A nanobody against a bacterial RelE/ParE family toxin

The target, a toxin from a type II toxin-antitoxin system, has this sequence: MTLPGTARVEAAPNFLANLEGAHAFFVLQDADTAAARLAKLKSELREMVAILSWSPGSGRPARFMGTKSAQTRLKTAAVEQLAEQAGLPSLREYVIDRHIVLYAHSDNTVVLLAIKHQRQLIYAADTLPNTD

The starting nanobody has this sequence: QVQLQESGGGLVQPGGSLRLSCAASGSVSNIYIMGWYRQDPGKGRELVALINSDGDTFYAGSVKGRFTISRDNAKNTVYLEMSSLKPEDTAVYYCNAELWISEFSTAPFWGQGTQVTVSS

Predicted starting complex, target first:
């Protein structure tokens, strides 16, 4: 039985971009409360990071949305490519209030890949294939 | 950015006691958890005990009730009080600290290790 270990936690560029997108969305909804909402989300994310550094397997196993429209599968493919590029054996989701964080991990490494609101069907990623 | 200095290891008889110390220096305000791991030759490190900045502790089942981890915040030092030592406690004991590196990133740091040998 493997005991809890200490893991390195890293935030991928896509995760940080998604978080900036969440801030922009908060501003569009209500500029007066956006800063407070972002501060609360960041506080919850830091609590998650501390937990994952200890117990990388705390999230639920990630199962991408399954078979949705062809367009949804194309957008999910970009996030799947980010997970493959991380090169880690496990892919999980961590639920924080109204948001879900996608991350990859081993026993000693955690990479935060993406964050979305629970009502979003897919994670946003910039690595979609170029069809030129 | 954090240095960890272990001390207190040595040779002790079965049933004996030792106190390990781990003094942290450098960017100590970024540490949010410290602990002890141990390693047998040819094996991976196993967790022994951990303590966070609030004083909450965790112990491996094999040492629970025999070992106590504690922290002296004024000295930035963590201690492992080991009692009722058994030959199977023989290992190199490593101090570990986990630090905030940036807003959402962390990293572990390790000491060089101190040998504990429990033998007649």
């Amino acid at each position: 039985m493997t005991l809890p270990g200490t893991a390195r936690v890293e935030a991928a560029p896509n995760f940080l971009a998604n978080l900036e997108g969440a801030h922009a969305f908060f501003v569009l909804q209500d500029a007066d409360t956006a800063a407070a909402r972002l501060a609360k989300l960041k506080s919850e994310l830091r609590e998650m990071v501390a937990i994952l550094s200890w117990s990388p397997g705390s999230g639920r196993p990630a199962r991408f949305m399954g078979t949705k429209s062809a367009q949804t599968r194309l957008k999910t493919a970009a996030v799947e490519q980010l997970a493959e590029q991380a090169g880690l054996p496990s892919l999980r989701e961590y639920v924080i209030d109204r948001h879900i964080v996608l991350y990859a991990h081993s026993d000693n490494t955690v990479v935060l890949l993406a964050i979305k609101h629970q009502r979003q069907l897919i994670y946003a990623a910039d690595t979609l294939p170029n069809t030129d | 950015q954090v240095q960890l200095q272990e001390s207190g290891g040595g040779l002790v008889q079965p049933g004996g006691s030792l106190r390990l110390s781990c003094a942290a220096s450098g960017s100590v305000s970024n540490i949010y958890i410290m602990g002890w791991y141990r390693q047998d030759p040819g094996k991976g490190r196993e967790l022994v005990a951990l303590i966070n900045s609030d004083g909450d502790t965790f112990y491996a089942g094999s040492v629970k009730g025999r070992f106590t981890i504690s922290r002296d915040n004024a000295k930035n030092t963590v201690y492992l009080e080991m009692s009722s030592l058994k030959p199977e406690d023989t290992a190199v004991y490593y101090c570990n600290a986990e630090l905030w590196i940036s807003e959402f990133s962390t990293a572990p740091f390790w000491g060089q290790g101190t040998q504990v040998t429990v033998s007649s």

The site combines the toxin's N-terminal loop (Leu3 to Ala7), a strand carrying Arg8, Val9 and Ala11, and a helical surface that includes Phe15, Leu19, Lys42, Leu45, Arg46, Val49, Ala50, Ser53 and Trp54. The nanobody's CDR3 lies along the strand and helices, CDR1 and CDR2 sit near Trp54, and the framework meets the N-terminal loop. Residues are numbered sequentially along each chain, without an antibody numbering scheme.

All structures and binding effects described here are computed, and none has been measured. Each candidate is built from and compared with the reference, the best design up to that point. Substitutions are always in the nanobody.

The first candidate combines I33Q in CDR1, L50G in CDR2 and N96L in CDR3. Ile33 and Leu50 rest against the toxin's Trp54, and Asn96 hydrogen-bonds to its Thr6. Predicted binding is essentially unchanged, and the starting design remains the reference. Gln33 still meets Trp54, Gly50 hardly reaches it, and Leu96 touches Thr6 without the hydrogen bond. The nanobody's Leu47 now contacts Trp54, which may make up for the missing leucine side chain.

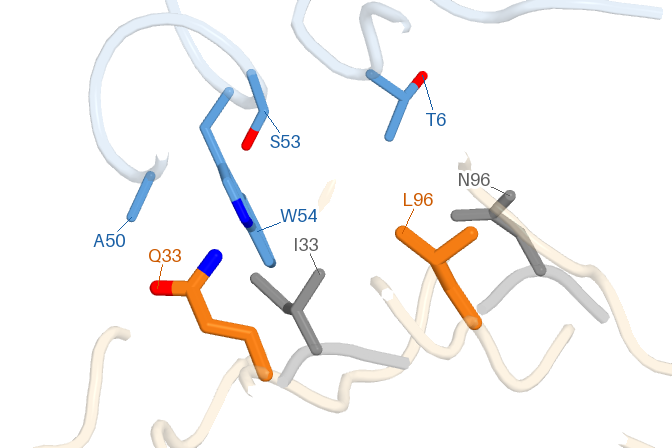
I33Q and N96L near the toxin's Thr6, Ala50, Ser53 and Trp54, with old side chains gray, new ones orange and target residues blue. Dashes in these pictures mark polar contacts in a single prediction; the text counts only contacts that most of the models share.

F104W and P108V both alter CDR3. Phe104 sits in a pocket formed by the toxin's Phe15, Leu19, Lys42, Leu45 and Arg46, while Pro108 lies against Thr6 and Arg8. The pair is computed to be strongly unfavorable. No reliable binding geometry emerges, so the explanation is conjecture: the indole may be too large for the pocket, or the loop may need the rigidity of proline.

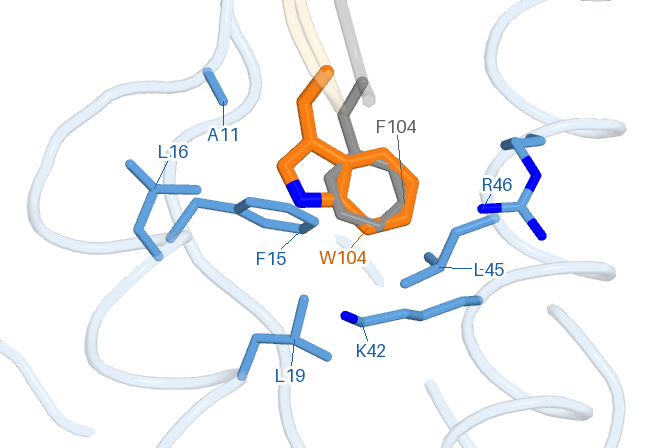
F104W among the toxin's Phe15, Leu16, Leu19, Lys42, Leu45 and Arg46.

The next candidate carries Y32F and E98Q. In CDR1, Tyr32 contacts the toxin's Ala50 and hydrogen-bonds to Ser53; in CDR3, Glu98 lies against Thr6 and Ser53. This is a better predicted binder and becomes the reference. Phe32 keeps the Ala50 contact without the hydrogen bond, and Gln98 now bonds to the backbone of Ser53. An amide can donate a hydrogen bond to a backbone carbonyl, as a carboxylate cannot, and costs less to bury. That is a plausible source of the gain, although neither substitution is tried alone. The nanobody's Glu103 also trades a backbone hydrogen bond with Arg46 for a salt bridge to it.

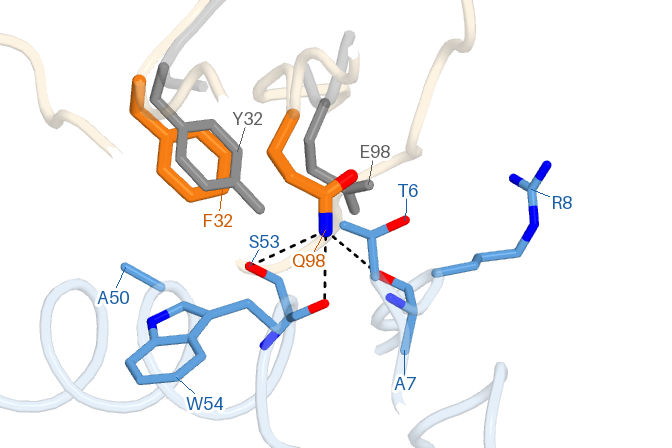
E98Q and Y32F beside the toxin's Thr6, Ala50, Ser53 and Trp54.

F32K and W100F replace two aromatic residues, Phe32 against the toxin's Ala50 and Trp100, in CDR3, against Arg46 and Val49. The calculation strongly disfavors the result. Lys32 finds no lasting partner, and Gln98 loses its bond to the Ser53 backbone. Phe100 reaches the same residues as the tryptophan but offers a smaller ring. Reduced nonpolar cover over this helix is a likely cause, perhaps compounded by a positive charge near a basic surface.

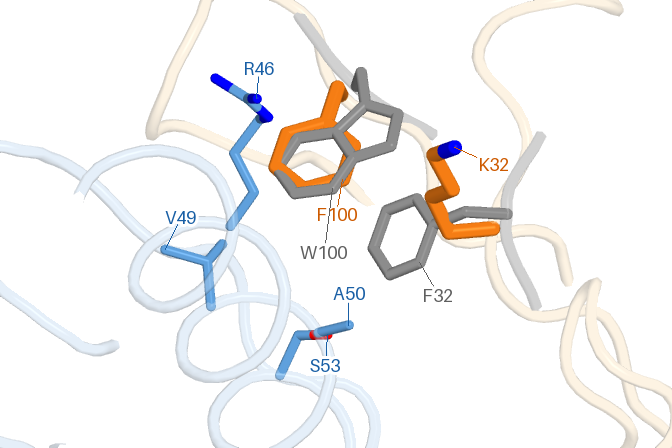
W100F and F32K with the toxin's Arg46, Val49, Ala50 and Ser53.

W100D and E103D put aspartates in place of Trp100, which covers the toxin's Arg46 and Val49, and Glu103, which forms salt bridges with Lys42 and Arg46. The candidate is a far poorer predicted binder and cannot be placed on the toxin with any certainty. Negative charge might seem to suit these basic residues, but aspartate cannot cover a valine as an indole does, and at position 103 it may be too short to preserve the ion pairs.

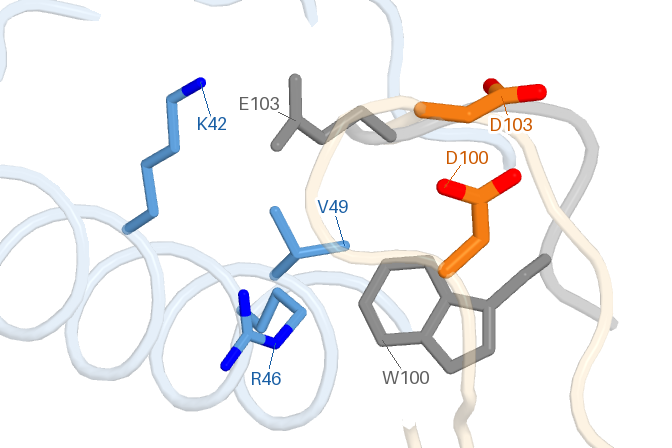
E103D and W100D next to the toxin's Lys42, Arg46 and Val49.

N96D and P108L act near the toxin's N-terminal segment, where Asn96 now only grazes Thr6 and Pro108 rests on Ala7 and Arg8. The combination is computed to be unfavorable. Asp96 stays marginal, and Leu108 contacts Thr6 instead of the proline's partners. Among several nearby rearrangements, Gln98 loses its bond to the Ser53 backbone and Leu47 leaves Trp54. A looser CDR3 or an unpaired charge at position 96 could be responsible.

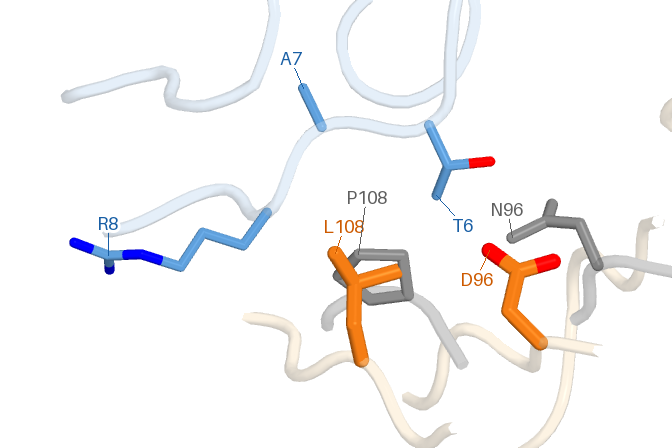
P108L and N96D alongside the toxin's Thr6, Ala7 and Arg8.

F104L, S105R and T106D rewrite a continuous stretch of CDR3. Phe104 fills the pocket, and Ser105 brushes the toxin's Val9, Glu10 and Ala11. Thr106 pairs backbone to backbone with Val9 and also bonds to that backbone through its side chain. The calculation disfavors this candidate by a wide margin and yields no dependable complex. Both the pocket contact and the strand pairing may be disturbed, and the effects cannot be separated.

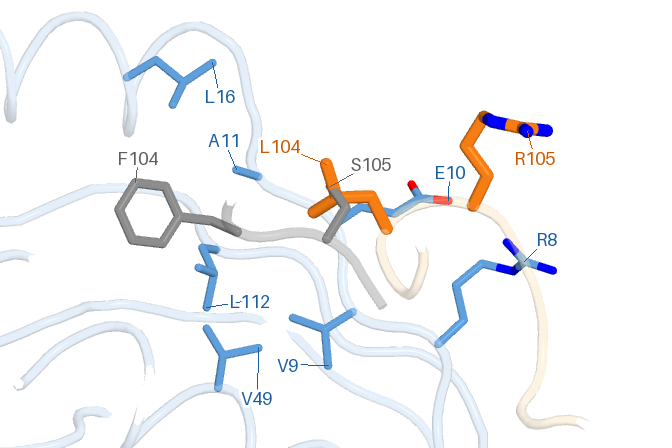
F104L and S105R laid onto the reference pose, near the toxin's Val9, Glu10, Ala11, Leu16 and Val49.

I33Y and A107G change residues at the margin of the interface: Ile33 lightly touches the toxin's Ala50 and Trp54, and Ala107 lightly touches Arg8. The computed effect is neutral, and the reference stands. Both new residues remain peripheral. Gln98 exchanges its bond to the Ser53 backbone for one to Gly5, and the nanobody's Tyr37 gains one to the backbone of Pro4, so losses and gains may roughly cancel.

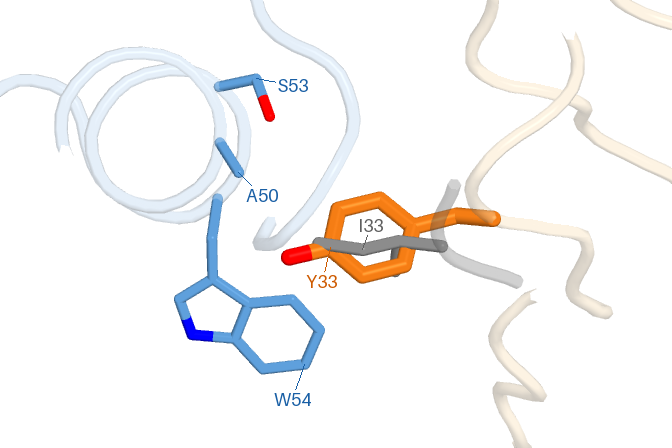
I33Y near the toxin's Ala50, Ser53 and Trp54.

S105Y and T106D replace the serine that skims the toxin's strand and the threonine that hydrogen-bonds to Val9. Predicted binding is much poorer, again with no trustworthy geometry. Since Phe104 is intact here, changes along the strand appear sufficient to undo the complex. T106D is a suspect, being shared with the earlier failure in this stretch, and aspartate lacks threonine's hydroxyl donor and its preference for strands. Both candidates also enlarge residue 105, however.

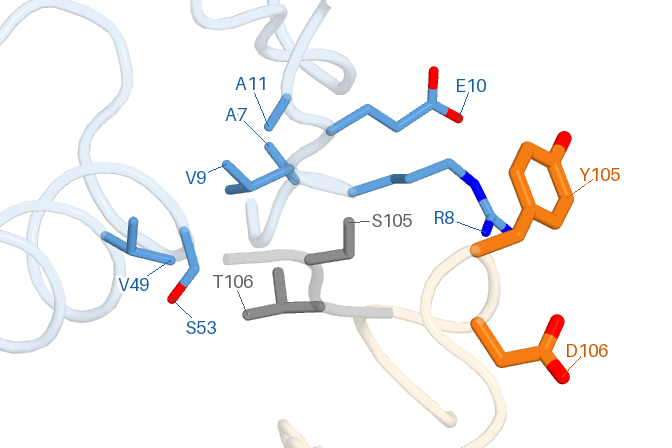
T106D and S105Y laid onto the reference pose, with the toxin's Ala7 to Ala11, Val49 and Ser53.

Another candidate joins N52D in CDR2 with S105G and A107E in CDR3. Asn52 has no persistent contact with the toxin, Ser105 skims Val9 to Ala11, and Ala107 grazes Arg8. The set is favored by the calculation, and all three substitutions pass into the new reference. Asp52 stays clear of the toxin, Gly105 just reaches Val9, and Glu107 only just reaches Arg8. Glu103 regains its backbone hydrogen bond with Arg46 and loses that salt bridge. These contacts do not explain the gain. Glycine may ease the loop's conformation, or the added negative charge may complement the basic site from a distance.

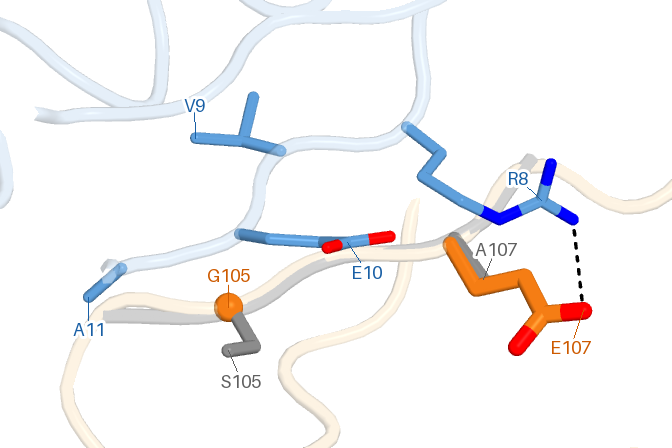
S105G and A107E along the toxin's Arg8, Val9, Glu10 and Ala11.

N96Q, E103W and F104R alter Asn96, at the edge of the toxin's Thr6, together with Glu103, paired with Lys42, and Phe104 in the pocket. This is computed to be highly unfavorable, and the placement of the nanobody becomes uncertain. The likely reason is that the candidate removes a salt bridge while sending a positive charge toward a hydrophobic pocket bordered by Lys42 and Arg46.

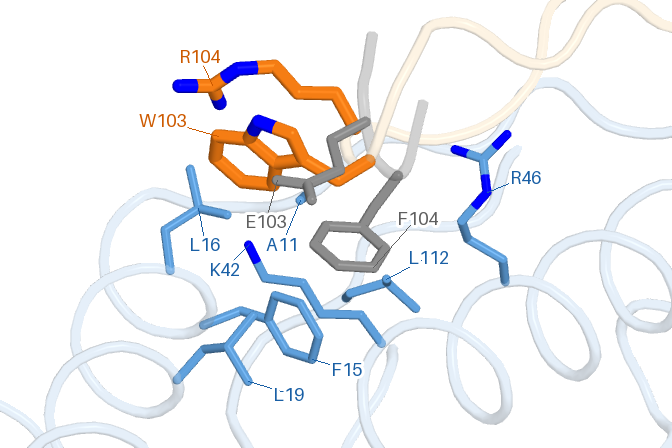
F104R and E103W laid onto the reference pose, among the toxin's Phe15, Leu19, Lys42 and Arg46.

I33F, S102Y and G105M enlarge three lightly engaged residues. Ile33 is near the toxin's Ala50, Ser53 and Trp54, Ser102 near Arg46, and Gly105 near Val9. The outcome is a much poorer predicted binder. Phe33 makes fuller contact with Ala50 and Trp54, but Tyr102 finds no regular partner and Met105 only skims Val9 and Glu10. Glu103 loses its backbone bond with Arg46, and Thr106 its nonpolar contact with Val9, which suggests that the added bulk unsettles CDR3.

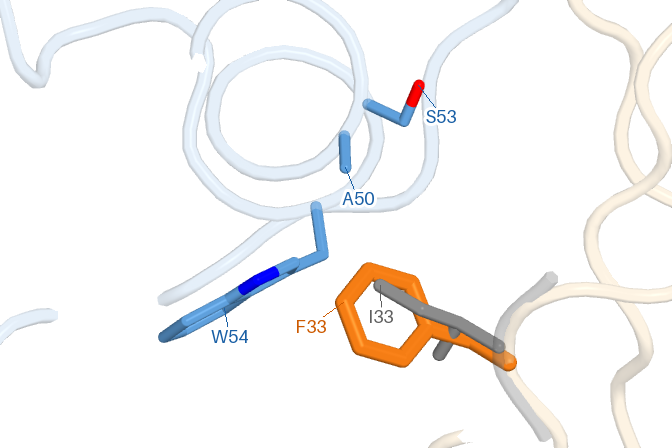
I33F beside the toxin's Ala50, Ser53 and Trp54.

Q98L, S102V and F104L introduce aliphatic side chains. In the reference, Gln98 hydrogen-bonds to the toxin's Thr6 and Ser53 and to the backbone of Ala7 and Ser53, Ser102 grazes Arg46, and Phe104 occupies the pocket. The calculation disfavors the change. Leu98 lies against Thr6, Ser53 and Trp54 but cannot form the amide's bonds, and Val102 makes no consistent contact. Leu104 touches Leu45, Arg46 and Val49 and falls short of Phe15 and Leu19. Lost hydrogen bonds and an underfilled pocket may both contribute. Because a complex is still predicted, F104L alone probably does not explain the earlier loss of a defined geometry.

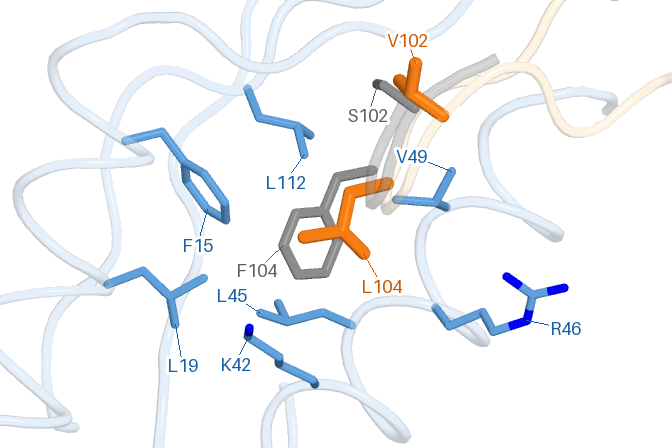
F104L and S102V with the toxin's Phe15, Leu19, Lys42, Leu45, Arg46 and Val49.

F32Y, S102E and T106Y affect Phe32 on the toxin's Ala50, Ser102 beside Arg46, and Thr106 along Val9. They are computed to be very unfavorable, and the nanobody shifts on its target. Tyr106 keeps the main-chain pairing with Val9 but loses the side-chain hydrogen bond, extending its ring to Val49 and Ser53. Tyr32 leaves Ala50, Glu102 has no settled partner, and Gln98 loses the Ser53 backbone. Tyrosine at position 32 was accommodated in the starting design, so the large ring at 106 is the more likely cause of the displacement.

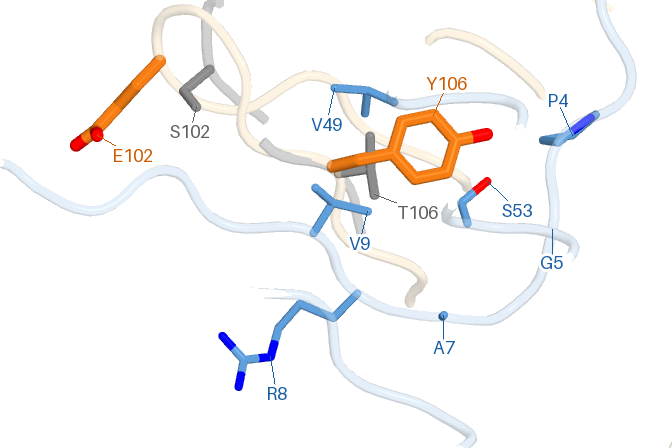
T106Y and S102E with the toxin's Ala7, Arg8, Val9, Val49 and Ser53.

F104M and G105F replace the phenylalanine in the pocket and the adjacent glycine near the toxin's Val9. This candidate is a poorer predicted binder. Met104 reaches Phe15, Leu45 and Leu112 but gives up Leu19, Lys42 and Arg46, and Glu103 loses its backbone bond with Arg46. Phe105 gains contact with Glu10 and Ala11, apparently too little to offset a less complete fit in the pocket.

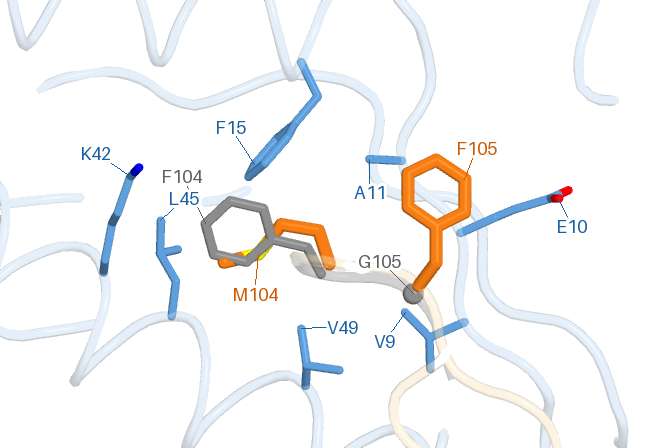
F104M and G105F near the toxin's Val9, Glu10, Ala11, Phe15, Lys42 and Leu45.

The best design overall carries Y32F, N52D, E98Q, S105G and A107E. It is a far better predicted binder than the starting nanobody, and its interface is modelled with confidence.

Its sequence is: QVQLQESGGGLVQPGGSLRLSCAASGSVSNIFIMGWYRQDPGKGRELVALIDSDGDTFYAGSVKGRFTISRDNAKNTVYLEMSSLKPEDTAVYYCNAQLWISEFGTEPFWGQGTQVTVSS

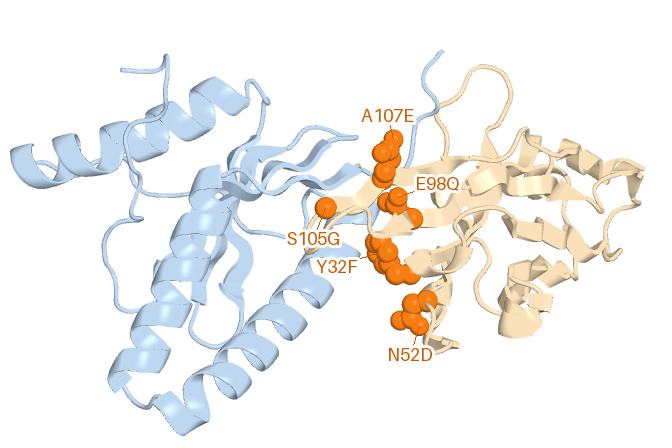
The final complex, with the toxin pale blue, the nanobody pale orange and the side chains that differ from the start as orange spheres.

The predictions favor an interface carried mainly by CDR3, with the caveat that every substitution was made in combination with others. They favor phenylalanine at 104 for the pocket around the toxin's Phe15, Leu19 and Leu45, tryptophan at 100 over Arg46 and Val49, and glutamate at 103 to pair with Lys42. Threonine at 106 suits the exposed backbone of Val9, a neutral amide at 98 suits Thr6 and Ser53, and proline at 108 rests on Ala7 and Arg8. Outside CDR3, phenylalanine at 32 covers Ala50, while Leu47, Leu50 and Phe58 surround the toxin's Trp54.

Positions 33 and 107 appear more tolerant, and acidic residues at 52 and 107 accompany a predicted gain. The calculations favor keeping residues 102 and 105 small, and they disfavor designs that resize or charge residue 104, replace Thr106 or Pro108, shrink Trp100, or add positive charge at this already basic site.